# Reshaping a minibinder against a MazG-like protein

The starting design is a 79-residue minibinder that lays two helices against an NTP pyrophosphohydrolase MazG-like domain-containing protein.

Target sequence: MADLQQLIKNIEQWAEDRNLIEGSTPKKQFIKLMEEFGELCSGVAKNKPDVIKDSIGDCFVVMVILAKQNHIDSVLETISNLDSFQPVFKLDVEEIIAETVVSLGMLASELMGQNLEMPTKVDAIFGCPCVSLKLISRKYNLMLTDCVQAAWDEIKDRKGRMIDGVFVKEGDL

Starting design: SKEENEKAFNAFLENAIKFVKKLAEDAENVKPENRVKWLQEILTVAKFLYKFAENPDVIKKFEELIKLIKDLMEKYAKQ

Structure prediction before any mutation:
Amino acid sequence: MADLQQLIKNIEQWAEDRNLIEGSTPKKQFIKLMEEFGELCSGVAKNKPDVIKDSIGDCFVVMVILAKQNHIDSVLETISNLDSFQPVFKLDVEEIIAETVVSLGMLASELMGQNLEMPTKVDAIFGCPCVSLKLISRKYNLMLTDCVQAAWDEIKDRKGRMIDGVFVKEGDL
Amino acid sequence: SKEENEKAFNAFLENAIKFVKKLAEDAENVKPENRVKWLQEILTVAKFLYKFAENPDVIKKFEELIKLIKDLMEKYAKQ
């Protein structure tokens, strides 16, 4: 079982090998993030632990791709250290999700072409949804690393690459 | 243990406070017309993290950070 830092490196290399970093756009990856986040919200609303686990992992995979596309180098390392402990806090999962929506809005604004004068602000804004994924996992007695490991196990053997903005499966090359 | 988890999370929050404070202070390097908007976004990050603070010393540090950000916003709004 890999630690979260190694999983991040694996996902980065997987995405690079399939041309997902340069062959896709942050705008398209953000739409994918919202799709996975919507699935997470559905799992929470219906109390489906397997959906919650899968969605947390899928959200994190998209966050890794977005971070690589935007040259966000350090914040994921900081977040990976969070999985060594399980914080106790008062906010319920619905309150965490509401705050996450605010942070995703800020992230969307940065990705839609606002000029950043200082790149470290993007790190802080990017970090908020990542902290949320950890805190949501805690409310369901999940480890963030286990969620990401499950997502990695599902995607690691997928073949293909982006060509001219379309994902082409290896069998169609 | 519970106590070890609380200490580690409080340490994470304290480091986040330092990082956000540096971002707020960097507003002086932002174009003057964008400084208040910059600080509004940094304030939102600070308030997000503040909601998870339960240790009294960490709460106090967040309150000081939020006051600093608001004071800077007021300062740059007068320019």

Binder helix 1 runs from the target loop around F85 to the target helix bearing A124. Helix 2 sets F48 and F52 against largely hydrophobic surface, while its E41 and K51 form salt bridges with target K121 and E99, respectively.

All structures and outcomes here are computed, and none is confirmed by experiment. Each variant is built on and compared with the baseline, the best design so far. Residues belong to the binder unless marked as the target's.

## 1. N5D, F48H, F52E

Q: What do these changes across both helices do?

A: Predicted affinity is lower, and the binder has no reliable placement. F48 lay against target E99 and C128, and F52 against target L91 and L135. Polar replacements may suit that surface poorly.

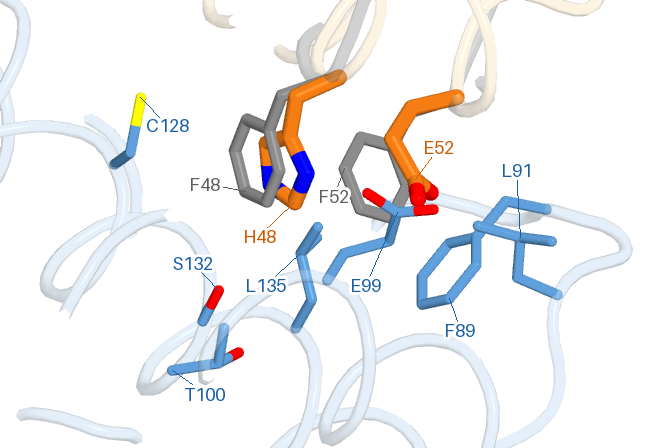
F52E and F48H overlaid on the earlier pose near target L91 and C128, with old side chains gray, new ones orange and target residues blue. Throughout, dashed lines are the polar contacts of just the one model drawn; a bond that most other predictions lack is treated as absent in the text.

## 2. N5D

Q: How does N5D fare alone?

A: Predicted affinity is much higher, making this the baseline. Aspartate keeps asparagine's contacts with target F85 and Q86 and adds a hydrogen bond to the latter's backbone, plausibly anchoring helix 1. K2 and E6 also reach target V88.

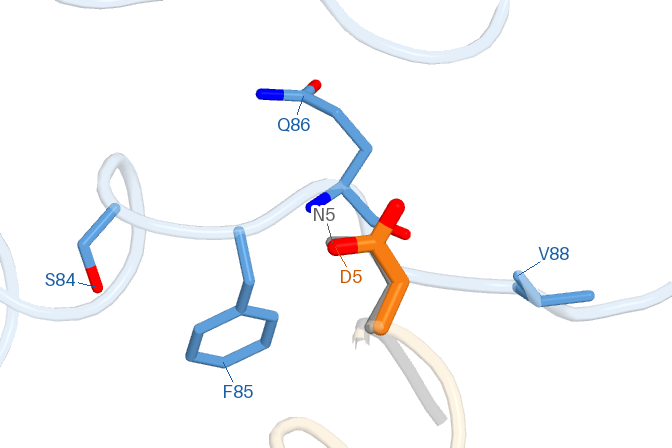
N5D beside target F85, Q86 and V88.

## 3. K2E, A8K

Q: What comes of altering charges early in helix 1?

A: The pair is predicted to be helpful and is carried forward. K8 rests on target F85 as alanine did, while F9 gains target F89 and V45 gains target M106. Yet E2 only grazes target V88 and D5 loses its hydrogen bond, so the contacts offer no clear explanation.

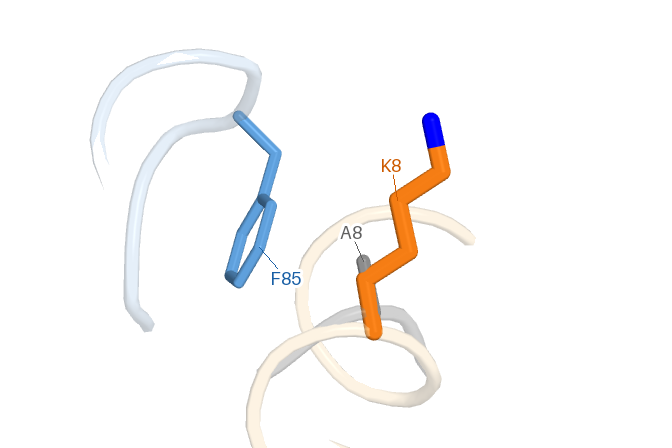
A8K beside target F85.

## 4. D5E, K8A, K51G

Q: What if D5 lengthens and two lysines go?

A: Predicted affinity is much lower, with no dependable pose. The old residues met target Q86, F85 and E99, respectively. Glycine cannot form K51's salt bridge and tends to loosen helices, which may contribute.

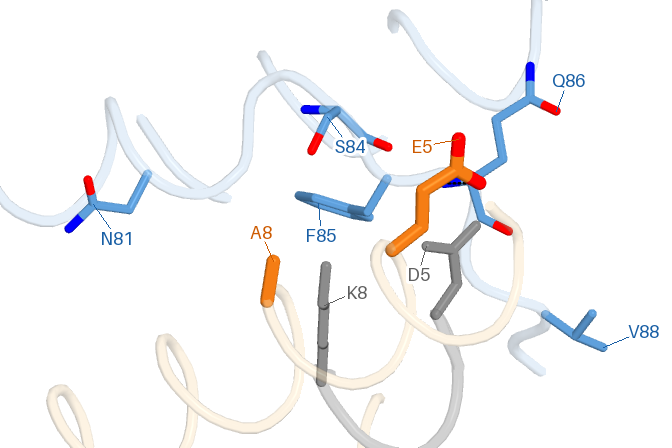
D5E and K8A near target F85 and Q86.

## 5. K8A, F48W

Q: How does alanine at 8 combine with tryptophan at 48?

A: The combination is predicted to be very harmful. A8 still meets target F85. W48 adds target V102, S103 and M106 and hydrogen-bonds to the backbone of target E99, but F52 loses target F89 and I96. The larger ring may disturb its neighbor's fit.

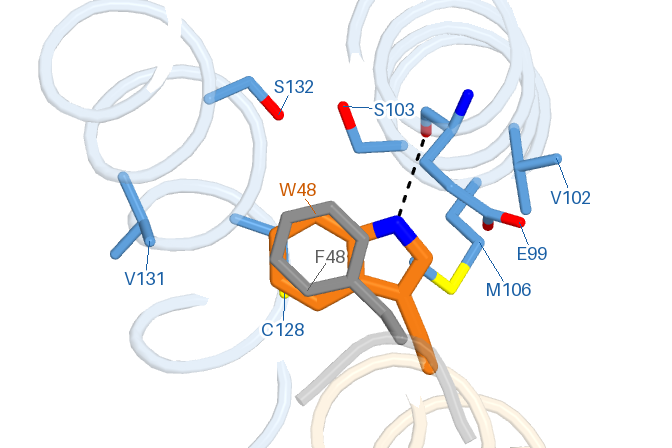
F48W among target E99, V102, M106 and C128.

## 6. E2S, F9R, E54A

Q: What happens when two acids go and an arginine arrives?

A: Predicted affinity is far lower, and placement becomes uncertain. E2 contributed little contact, but F9 nestled among target L82, F85, P87, V88 and F89, and loop residue E54 bonded to the backbone of target K90. Burying charge in F9's hydrophobic site is one likely cost.

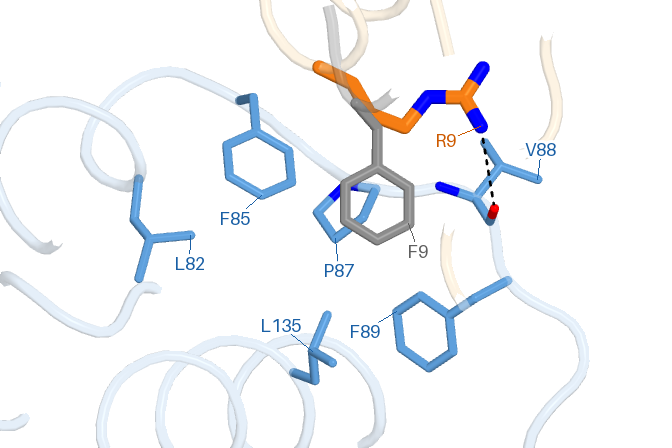
F9R near target L82, F85 and P87.

## 7. D5T, E6V, E41A

Q: What does neutralizing three acids do?

A: It is predicted to be very harmful, leaving no trustworthy pose. D5 and E6 touched target Q86 and V88. Alanine at 41 removes possible repulsion from target E110, but also the salt bridge to target K121. These effects cannot be separated.

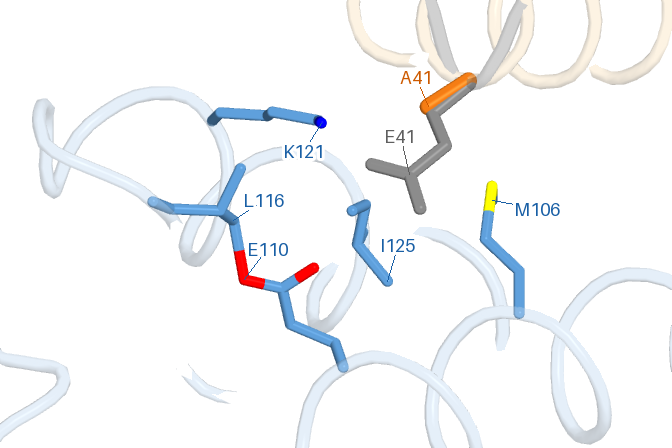
E41A overlaid on the earlier pose near target E110 and K121.

## 8. E2I, I42W, E54Y

Q: How do an isoleucine and two new aromatics fare?

A: Predicted affinity is much lower. Position 2 still just brushes target V88, and W42 keeps target K121 while adding target A124. Y54 lies against target V88 and K90 but lacks glutamate's backbone hydrogen bond, a possible source of the loss.

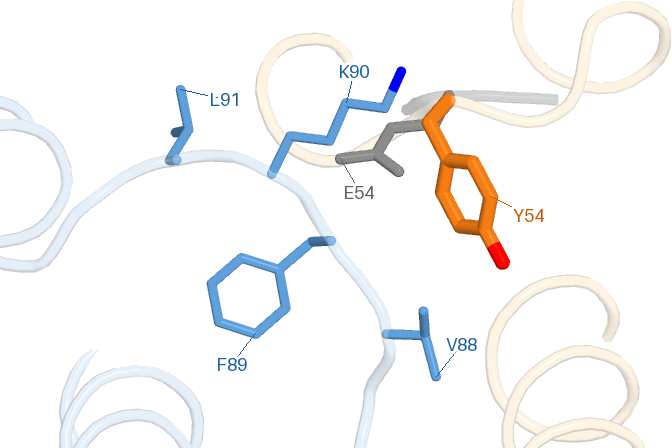
E54Y beside target V88, F89 and K90.

## 9. F48W

Q: What does F48W do by itself?

A: Tryptophan is predicted to be harmful. It makes the same extra contacts as in variant 5, while F9 loses target L82. More contact need not mean a better fit. The milder drop here suggests that K8A added to variant 5's loss.

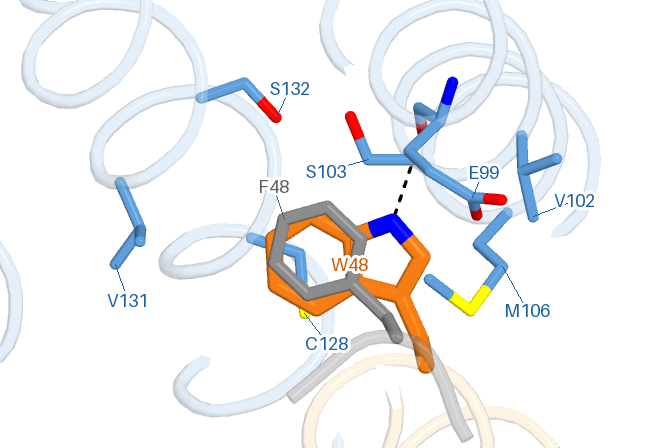
F48W near target E99, S103 and V131.

## 10. D5R, K8E, F48Y

Q: What about two charge reversals and a tyrosine?

A: Predicted affinity is far lower, and no convincing pose emerges. The reversals alter residues that met target Q86 and F85, while tyrosine adds a hydroxyl to the ring that met target E99, C128 and V131. Any could be responsible.

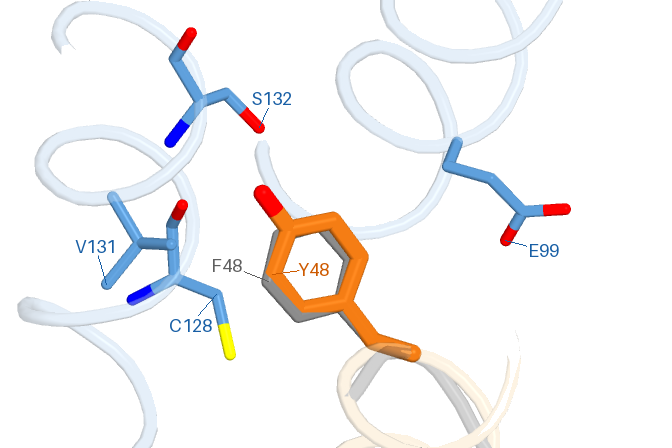
F48Y overlaid on the earlier pose near target E99, C128 and V131.

## 11. E2K, D5E, K8A

Q: What if positions 2 and 8 revert while D5 becomes glutamate?

A: Together they are predicted to be very harmful. E5 retains target Q86, but K2 has no lasting contact and A8 only skims target S84 and F85. E6 loses target V88, and F9 loses target L82 and F89, suggesting that helix 1 sits less snugly.

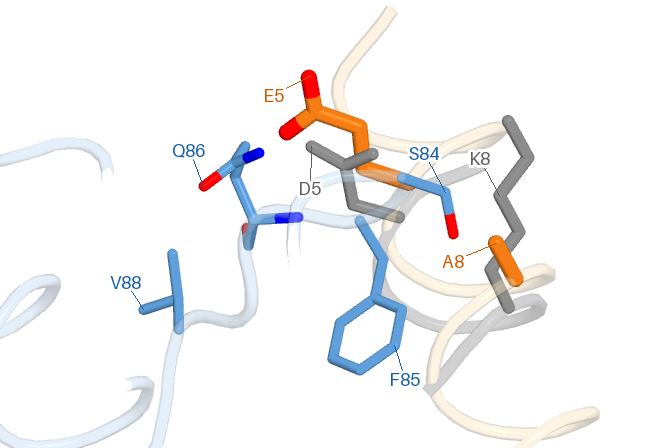
D5E and K8A near target S84, F85 and Q86.

## 12. F9M, K31L

Q: How do methionine at 9 and leucine at 31 compare?

A: They give lower predicted affinity. M9 retains only target F85 and P87, loop residue 31 nearly lets go of target E117, and F52 loses target I96. A flexible chain may fill F9's site less well than a ring.

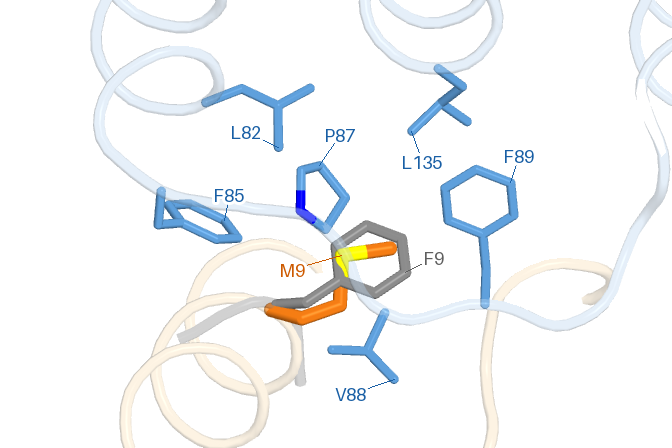
F9M among target F85, P87 and F89.

## 13. K31D, V45L

Q: What follows from an acid at 31 and leucine at 45?

A: Predicted affinity is much lower. The binder shifts, and neither new residue holds a contact. K31 had met target E117, and V45 had fitted against target M106, A124 and C128, where leucine may be too large.

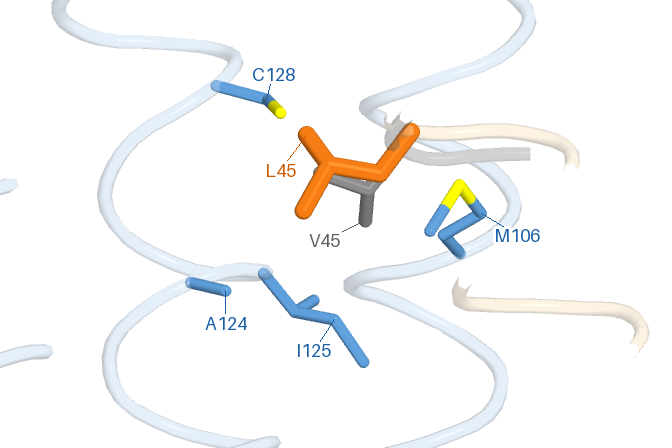
V45L near target M106, A124 and C128.

## 14. F12L

Q: What does trading this ring for leucine do?

A: The single change is predicted to be very harmful. Leucine keeps target L82 and even adds target F85, but F9 loses target L82 and F89. The F12 ring may support its neighbor's packing.

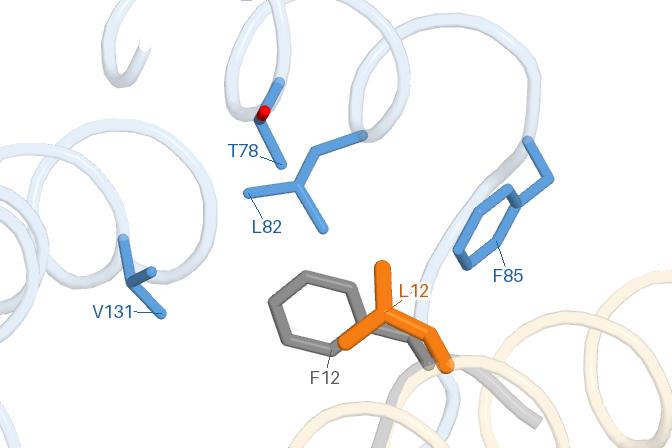
F12L near target L82 and F85.

## 15. D5R, K51G

Q: How does arginine at 5 pair with glycine at 51?

A: Predicted affinity is far lower. The binder adopts a different pose, with position 5 leaving target Q86 to graze target Q114 and M118. The salt bridge to target E99 also disappears, so two anchors may have gone together.

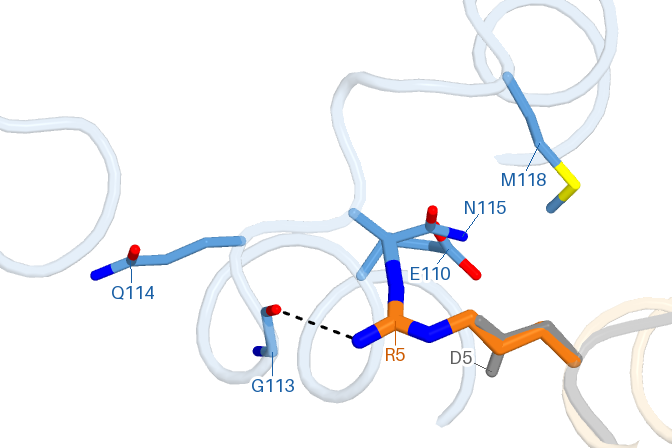
D5R near target Q114 and M118, with the old binder overlaid on the variant's pose.

## 16. T44I

Q: What if T44 in helix 2 becomes more hydrophobic?

A: The change is predicted to be harmless but brings no clear gain, so the baseline stays. Either side chain rests on target M106, suggesting that the hydroxyl is dispensable.

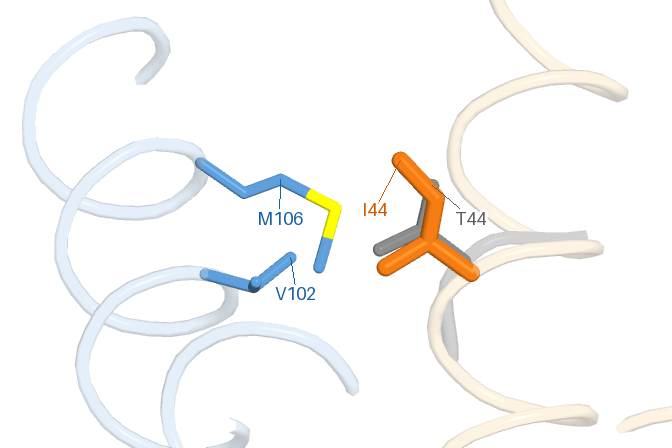
T44I beside target V102 and M106.

## 17. E6N, N15D, W38Y

Q: What do two polar swaps and a smaller aromatic do?

A: Predicted affinity is higher, and all three are kept. N6 hydrogen-bonds to the backbone of target V88, where glutamate simply made contact, and D5 regains its bond to target Q86. Y38 meets target M118 and K121 as tryptophan did, while position 15 stays off the interface. The backbone bonds may explain the gain, though no change is isolated.

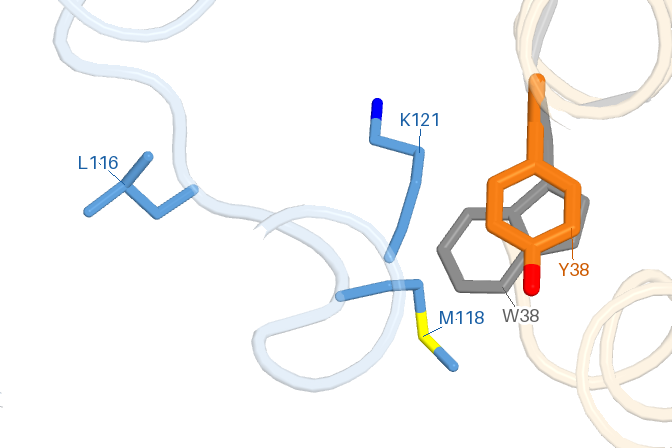
W38Y beside target M118 and K121.

## What this target wants

Variant 17 is the best overall, carrying K2E, N5D, E6N, A8K, N15D and W38Y. Its interface is confidently modelled, and its predicted affinity is much higher than the starting design's.

Final design: SEEEDNKKFNAFLEDAIKFVKKLAEDAENVKPENRVKYLQEILTVAKFLYKFAENPDVIKKFEELIKLIKDLMEKYAKQ

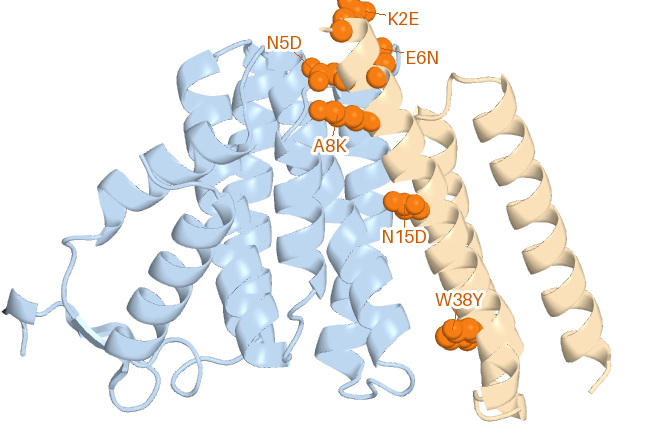
The final complex, with the target pale blue, the binder pale orange and side chains that differ from the start as orange spheres.

Along the target loop from F85 to K90, the predictions favor side chains that hydrogen-bond to backbone. Aspartate at 5 has the clearest support, while N6, E54 and the packing residue K8 were tested only in combinations.

On the hydrophobic surface, they favor phenylalanine at 12 and 48 and, with less direct evidence, at 9 and 52, plus a compact valine at 45. The best design also retains the E41 and K51 salt bridges to target K121 and E99. Position 44 accepts threonine or isoleucine.

The predictions argue against leucine at 12 and tryptophan at 48, even though both add contacts. Combined changes also caution against charge at 9 or 52, longer side chains at 5 or 45, and removing either salt bridge.